Scientist: How does a nanobody grip a mostly helical surface where nonpolar side chains lie among glutamates and an arginine? That is the problem at this site on a bacterial Gfo/Idh/MocA-like oxidoreductase N-terminal domain-containing protein.

The target: MKVGLIGAGLQARRRARTLNGAELAMIAAANWDEAKLLADEVGCEATANWEEVVERADVEVVIVCTPPHLHAPISIAAMRAGKHVLCEKPLARVPEEAEEIVDVARETKMKLKCGFNLRHHRAIRQAREWLEQGAIGDLGFIR

The starting nanobody: DVQLQASGGGSVQAGGSLRLSCVASQNILNFISNGWYRQVPGSQRERVALIVGNFPLYAGSVEGRFTISRDNAKNSIYLQMNNLKPEDSAVYYCRAFRKNIYWGQGTQVTVSS

Predicted starting complex, target first:
């Protein structure tokens, strides 16, 4: 099971450090230097282009830690590419975008979780549980 | 398979406009993303504009000047490029993604000072 991380801000750095590089396949951030530094710290690949994370066949779960205006396009692309999504809160910047994200989760049957406080190991535990269930996705929000 | 045919490149003076077109051989609504990339010699292709569902995204260097759009009836993706600058000179490629990545042929854009 491989995880992609999109974003390199404070929350992304916290997630990456708790994931252990063995399960993290790629880190994307618009700032290449930030992506590279974090990826080197955890022992995975880096990219400036979040699409590369979504396009990888071996990535099964995507963690979205970008500014909110990117949550909808990235989450929608990931779910349509067959990925489960863990998205930092807020799910979207406006309700209409959030509704579209939720509709795509239903359409694709991919799992979608939104959280404002993802604790250590939470992303990996959630992803492992989803894969062990092998189930049609459930829509969920954390808080 | 999927074929993408790009057109609309050319030469223009700085401040001018061009409109790139990309016609797909299949329904463009079947793709996860459609976009435009550009490449200058010696560099990797860089994303210029992308559309995912109803969400257009732009590189910071072109935001406010370029507009990506689509015409579903014509299976076409467009890039309207306004207020062109010499640093916009590149070969422009259209790209579609579903399970595989599909590239169109390049179309040269040259912006003179």
């Amino acid at each position: 099971m491989k995880v992609g991380l999109i974003g390199a801000g404070l929350q992304a750095r916290r997630r990456a450090r708790t994931l252990n590089g063995a399960e993290l396949a790629m880190i994307a951030a618009a700032n290449w230097d930030e992506a590279k530094l974090l990826a080197d710290e955890v022992g995975c690949e880096a990219t400036a282009n979040w699409e590369e994370v979504v396009e990888r066949a071996d990535v099964e779960v995507v963690i979205v830690c970008t500014p909110p205006h990117l949550h909808a396009p990235i989450s929608i692309a990931a779910m349509r590419a067959g990925k489960h999504v863990l998205c930092e809160k807020p799910l979207a910047r406006v309700p209409e975008e959030a509704e579209e994200i939720v509709d795509v989760a239903r359409e694709t049957k991919m799992k979608l979780k939104c959280g404002f406080n993802l604790r250590h190991h939470r992303a990996i535990r959630q992803a492992r549980e989803w894969l062990e269930q092998g189930a049609i996705g459930d829509l969920g929000f954390i808080r | 398979d999927v074929q993408l045919q790009a057109s609309g490149g050319g030469s223009v003076q700085a401040g001018g406009s061009l409109r790139l077109s990309c016609v797909a051989s299949q329904n463009i609504l079947n793709f996860i993303s459609n976009g435009w990339y550009r490449q200058v010699p010696g560099s990797q292709r860089e994303r210029v504009a992308l559309i995912v569902g109803n969400f257009p995204l732009y590189a910071g260097s072109v935001e406010g000047r370029f507009t990506i759009s689509r015409d579903n009836a014509k299976n076409s993706i467009y890039l309207q490029m306004n207020n062109l600058k010499p640093e916009d000179s590149a070969v422009y490629y259209c790209r579609a993604f579903r399970k595989n990545i599909y590239w169109g042929q390049g179309t040269q854009v040259t912006v003179s000072s």

Colleague: Covering nonpolar surface pays, but nearby charges need water or suitable partners. Every structure and binding effect here is a computed prediction, not a measurement. Numbering is sequential along each chain, with no antibody scheme. Replacements are always in the binder, and each design is compared with the parent sequence, the best so far.

Scientist: Does p.Arg95Asp with p.Phe97Glu, both in CDR3, enhance affinity?

Colleague: No, predicted affinity is greatly diminished. In the parent, Arg95 forms a salt bridge with target Glu55, and Phe97 rests against target Glu55 and Ala81. The variant has no reliable pose, plausibly because the new acids repel that glutamate.

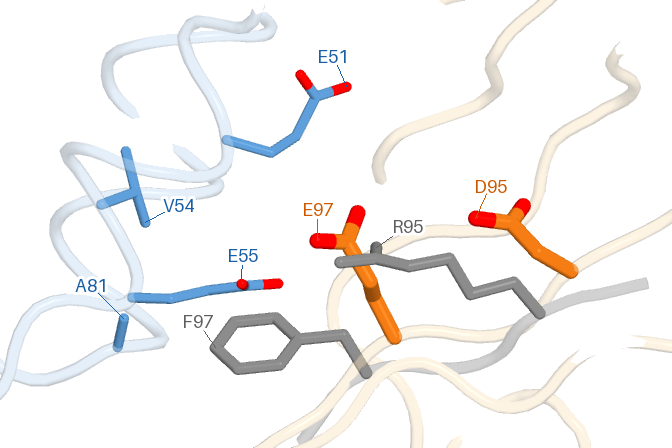
Replacements p.Arg95Asp and p.Phe97Glu near target Glu51, Glu55 and Ala81, with old side chains gray, new ones orange and target residues blue. These views use one predicted model apiece and draw its polar contacts as dashes; a bond that most other predictions lack is treated as absent in the text.

Scientist: Does p.Phe97Glu alone make a better binder?

Colleague: No, a far worse one in the prediction, again without a dependable pose. Trading the ring for an acid beside target Glu55 is enough, even with Arg95 present.

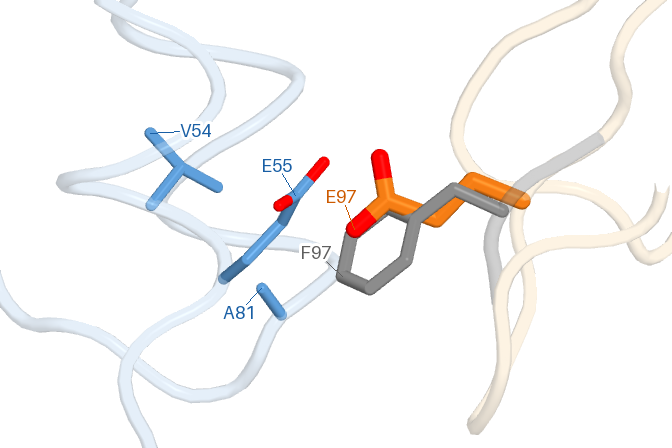
Replacement p.Phe97Glu near target Val54, Glu55 and Ala81.

Scientist: Is p.Ser33Asn, in CDR1, likely to hurt the interaction?

Colleague: No, it should help. Ser33 has no consistent contact, whereas the longer asparagine hydrogen-bonds to target Glu55. Binder Leu57 also gains contact with target Leu70. This design becomes the parent sequence.

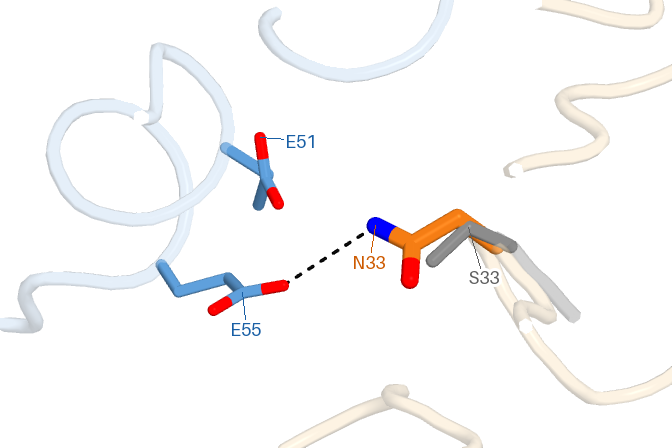
Replacement p.Ser33Asn near target Glu51 and Glu55.

Scientist: Does the p.Arg95Glu variant lose affinity?

Colleague: Yes, a large loss is predicted, and no convincing pose emerges. The reversal removes the salt bridge to target Glu55 and presumably sets like charges against each other.

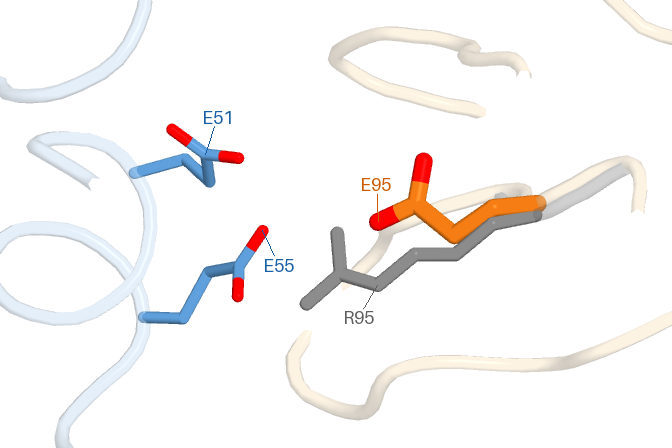
Replacement p.Arg95Glu, laid onto the parent's pose, near target Glu51 and Glu55.

Scientist: What's the verdict on p.Gly53Asp, in CDR2?

Colleague: Favorable: stronger predicted binding. Gly53 only grazes target Arg80, while aspartate forms a salt bridge with it and lies against both it and target Ile76. An acid seems to suit this spot because its neighbor is positive. Asp53 joins Asn33 in the parent sequence.

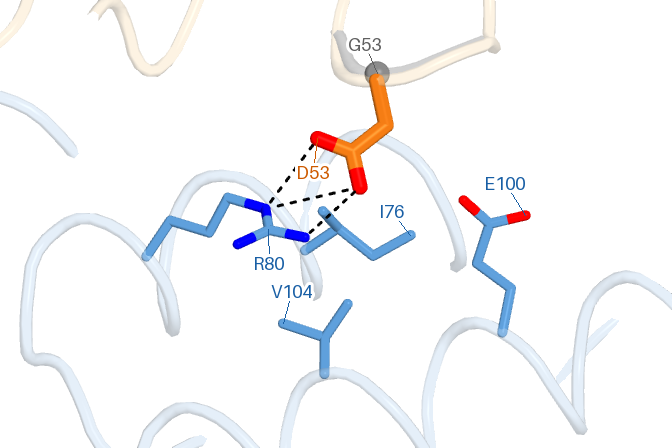
Replacement p.Gly53Asp near target Ile76, Arg80 and Glu100.

Scientist: Is p.Val52Leu with p.Asp53Trp worse than the parent?

Colleague: Yes, far worse by prediction, with no trustworthy pose. In the parent, Val52 nestles against target Pro73, Ile76 and Ala77. Larger side chains may crowd that helix, and tryptophan cannot keep the salt bridge to target Arg80, but the effects are inseparable here.

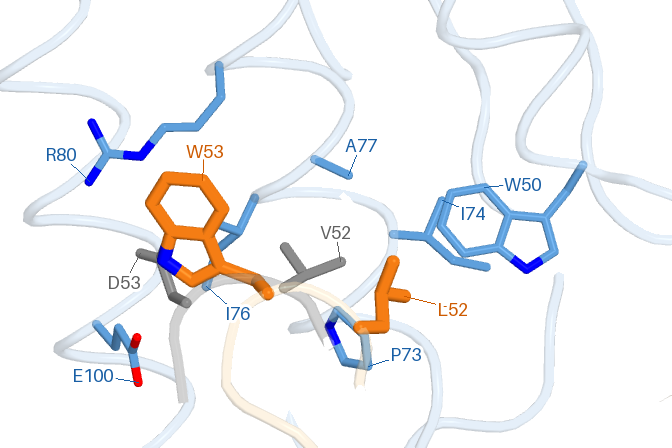
Replacements p.Val52Leu and p.Asp53Trp near target Pro73, Ile76, Ala77 and Arg80.

Scientist: Does p.Phe97Met enhance affinity?

Colleague: No, computed affinity falls sharply. Methionine touches target Glu55 as the ring does, and binder Ile101 gains contact there, but binder Asn33 loses its hydrogen bond to that glutamate. A flexible chain may be a poor substitute for a flat ring.

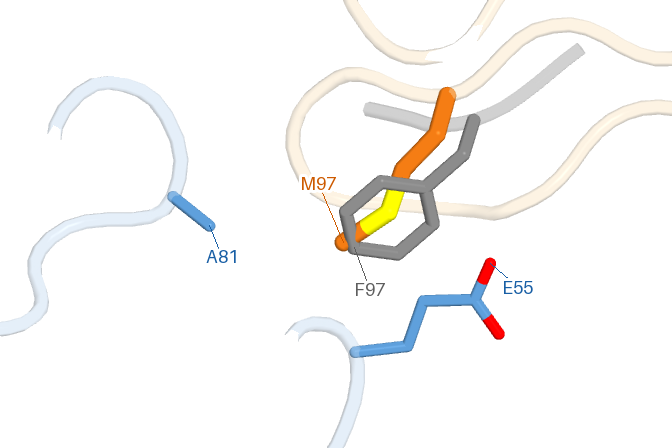
Replacement p.Phe97Met near target Glu55 and Ala81.

Scientist: Does p.Phe97Asn improve the binder?

Colleague: No, it is predicted to be much worse. Asparagine keeps the contact with target Glu55 and even adds a hydrogen bond, so the contacts don't explain the drop.

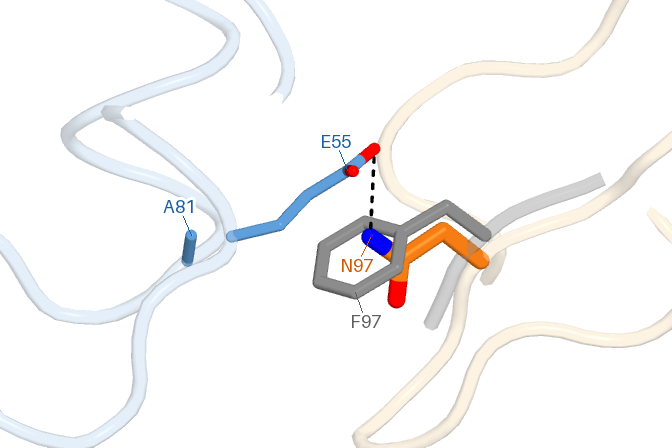
Replacement p.Phe97Asn near target Glu55 and Ala81.

Scientist: Would p.Ile32Val in CDR1 with p.Phe55Arg in CDR2 hurt the interaction?

Colleague: Yes, it likely hurts a great deal. Val32 keeps target Ala77 and Arg80 but loses Ala81. Phe55 covers target Ala72, Pro73, Ile76, Glu97 and Glu100; arginine forms salt bridges with those glutamates but leaves Ala72 and Ile76. Neighboring contacts rearrange too. Lost nonpolar packing may outweigh the charge pairs, though neither replacement is isolated.

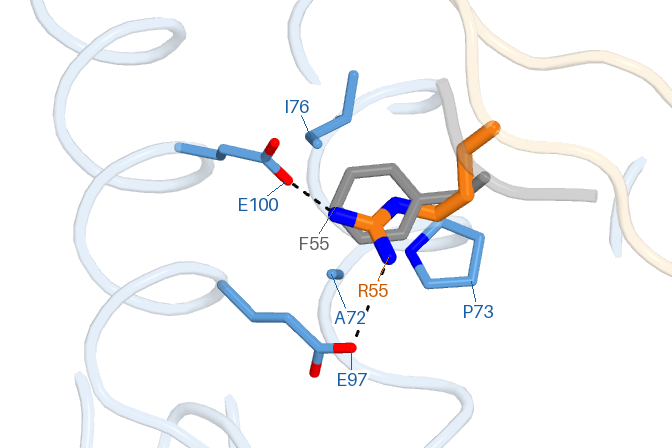
Replacement p.Phe55Arg near target Ala72, Pro73, Ile76, Glu97 and Glu100.

Scientist: Does p.Leu50Val with p.Phe55Met, both in CDR2, cost affinity?

Colleague: Yes, the modelled loss is large. Leu50 lies against target Trp50, while the shorter valine merely brushes target Glu51. Met55 keeps the nonpolar patch but misses target Glu97 and Glu100. Binder Asn33 loses its hydrogen bond, and Asp53 its contact with target Ile76. Either replacement could be responsible.

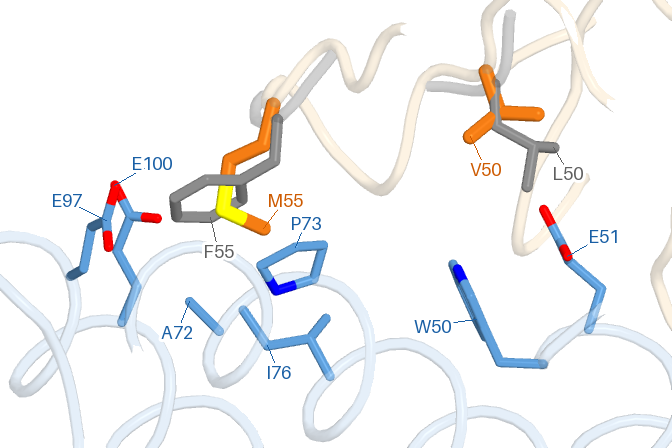
Replacements p.Leu50Val and p.Phe55Met near target Trp50, Pro73, Ile76 and Glu100.

Scientist: What's the verdict on p.Leu50Tyr?

Colleague: Unfavorable: much weaker predicted binding. Tyrosine still meets target Trp50, but binder framework residue Arg47 loses a hydrogen bond to target Asn49. Perhaps the space suits leucine's particular size and shape.

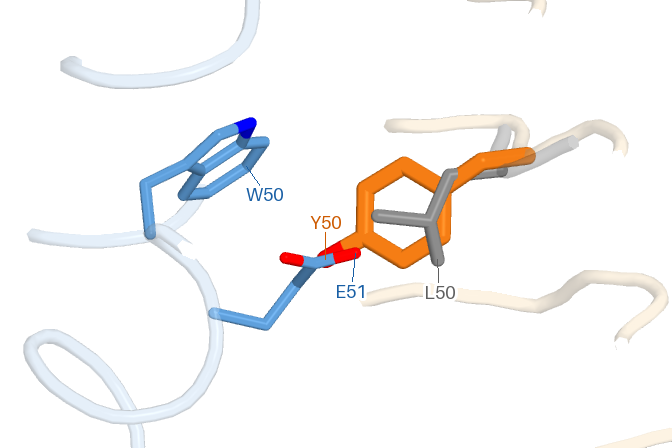
Replacement p.Leu50Tyr near target Trp50 and Glu51.

Scientist: Is p.Arg95Glu worse now that the parent carries Asp53?

Colleague: Yes, still far worse in the prediction, with no credible pose. The salt bridge to target Arg80 apparently cannot offset reversing the charge opposite target Glu55.

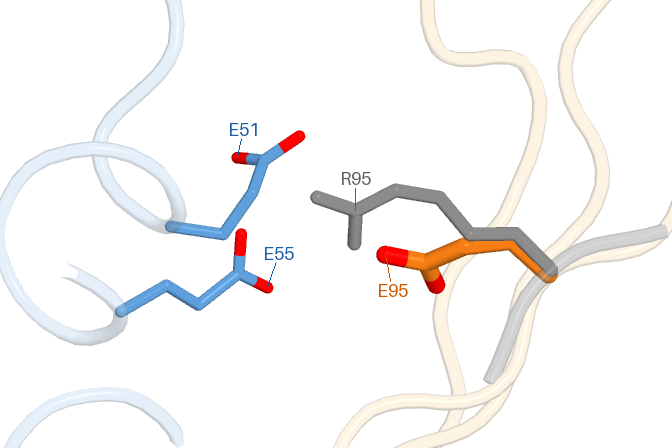
Replacement p.Arg95Glu, laid onto the Asp53 parent's pose, near target Glu51 and Glu55.

Scientist: Does p.Phe97Val enhance affinity?

Colleague: No, expected affinity is greatly diminished. Valine still touches target Glu55, so the contacts offer no explanation. With glutamate, methionine and asparagine also faring badly, I infer that the ring's size or shape matters.

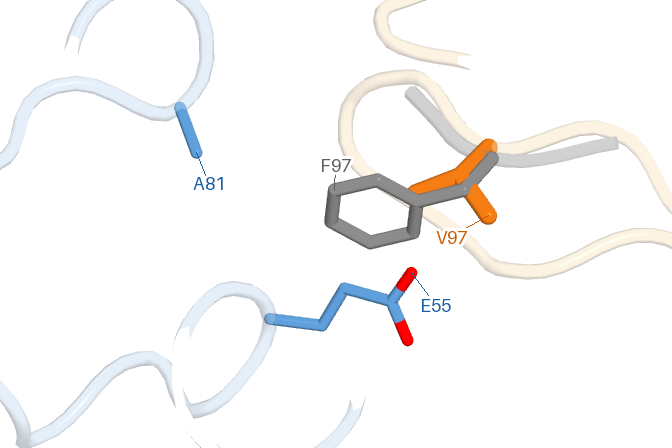
Replacement p.Phe97Val near target Glu55 and Ala81.

Scientist: Does p.Asn33Ile with p.Phe55Tyr make a better binder?

Colleague: Yes, it is predicted to. Ile33 trades the hydrogen bond to target Glu55 for packing against target Trp50, Glu51 and Ala77. Tyr55 retains phenylalanine's contacts, and its hydroxyl adds a hydrogen bond to target Glu100. Binder Ile101 also gains contact with target Glu55. Neither replacement can take sole credit, and both enter the parent sequence.

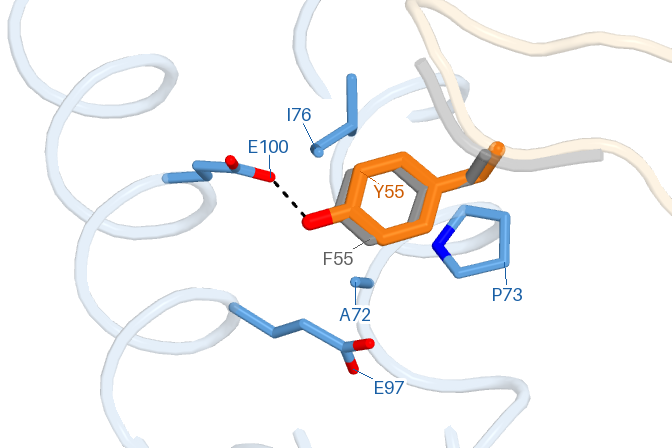
Replacement p.Phe55Tyr near target Ala72, Pro73, Ile76, Glu97 and Glu100.

Scientist: Is p.Leu50Val with p.Arg95Asp likely to hurt?

Colleague: Yes, it should hurt severely, and the pose becomes uncertain. The parent's Leu50 sits against target Trp50 and Glu51, and its Arg95 pairs with target Glu55. The acid is a plausible culprit, given how glutamate fares there, but the shorter valine may contribute.

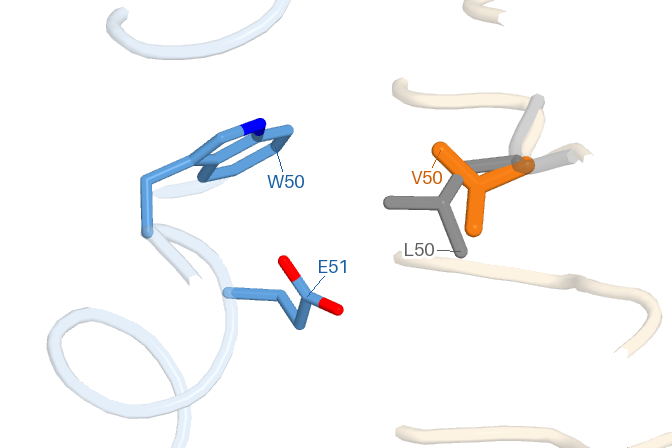
Replacement p.Leu50Val, laid onto the parent's pose, near target Trp50 and Glu51.

Scientist: Does p.Asp53Tyr with p.Ile101Asn, the latter in CDR3, lose affinity?

Colleague: Yes, predicted affinity is lost. Tyr53 touches target Ile76 and Glu100 but gives up the salt bridge to target Arg80. Asn101 swaps packing on target Glu55 for a hydrogen bond. Binder Ile33 also leaves target Trp50, and Val52 leaves target Ile76. The missing charge pair may matter, but this design cannot separate the causes.

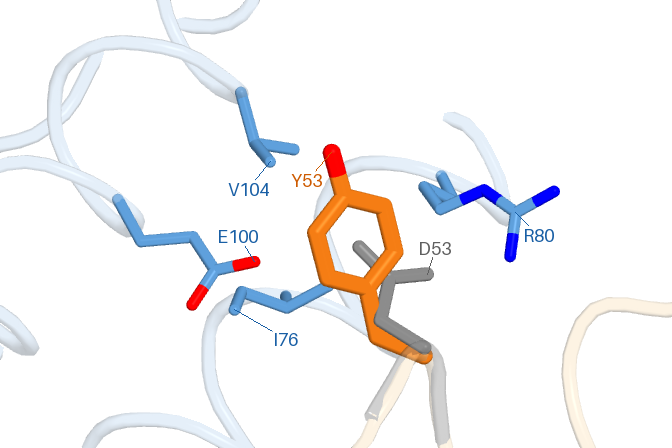
Replacement p.Asp53Tyr near target Ile76, Arg80 and Glu100.

Scientist: And the verdict on p.Tyr55Lys?

Colleague: Unfavorable: far weaker computed binding. Lysine forms a salt bridge with target Glu100 but abandons the ring's packing. The pose shifts, with binder Ile33 and Leu50 leaving target Trp50, and Val52 leaving target Ile76. The ring probably helps seat the whole interface.

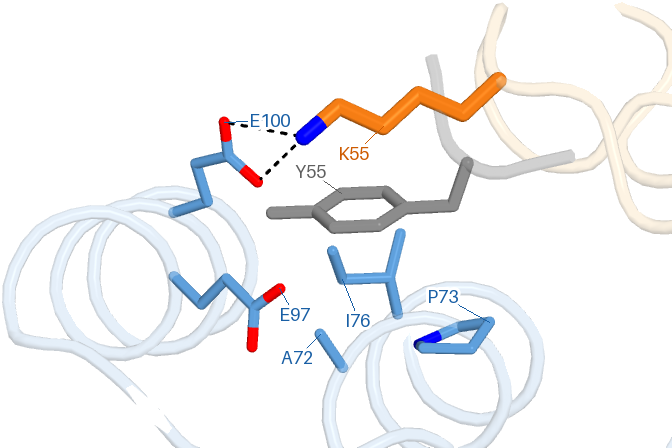
Replacement p.Tyr55Lys near target Ala72, Pro73, Ile76, Glu97 and Glu100.

Scientist: Which design is best overall?

Colleague: The one carrying p.Ser33Ile, p.Gly53Asp and p.Phe55Tyr. It is predicted to bind far better than the start, and its interface is modelled with confidence.

Its sequence: DVQLQASGGGSVQAGGSLRLSCVASQNILNFIINGWYRQVPGSQRERVALIVDNYPLYAGSVEGRFTISRDNAKNSIYLQMNNLKPEDSAVYYCRAFRKNIYWGQGTQVTVSS

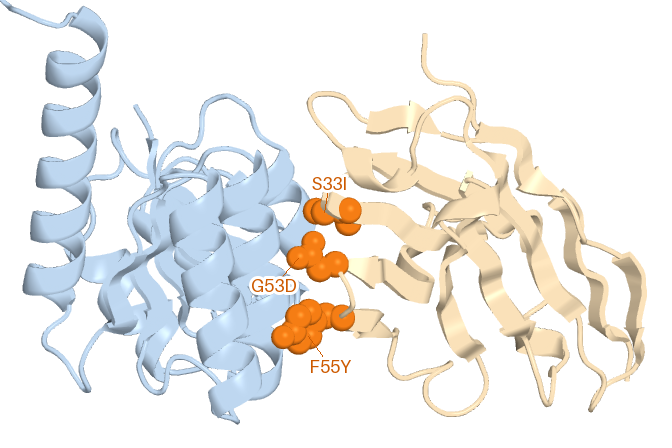
The final complex, with the target pale blue, the binder pale orange and side chains differing from the start as orange spheres.

Scientist: So what does this target want from a binder?

Colleague: The predictions favor nonpolar packing bordered by matched charges. Binder Leu50, Val52 and Leu57, with Ile32 and Ile33, cover the surface around target Trp50, Pro73 and Ala77. Binder position 55 favors an aromatic ring over target Ala72, Pro73 and Ile76, with tyrosine also hydrogen-bonding to target Glu100. Binder Asp53 supplies an acid for target Arg80, while framework Tyr37 and Arg47 partner target Glu51. Target Glu55 calls for the binder's positive Arg95 and aromatic Phe97, with Ile101 alongside.

They argue against acids at binder positions 95 and 97, resizing Leu50 and, less certainly, added bulk at 52 and 53. They also disfavor giving up the ring at 55 or 97, even for a new salt bridge or hydrogen bond.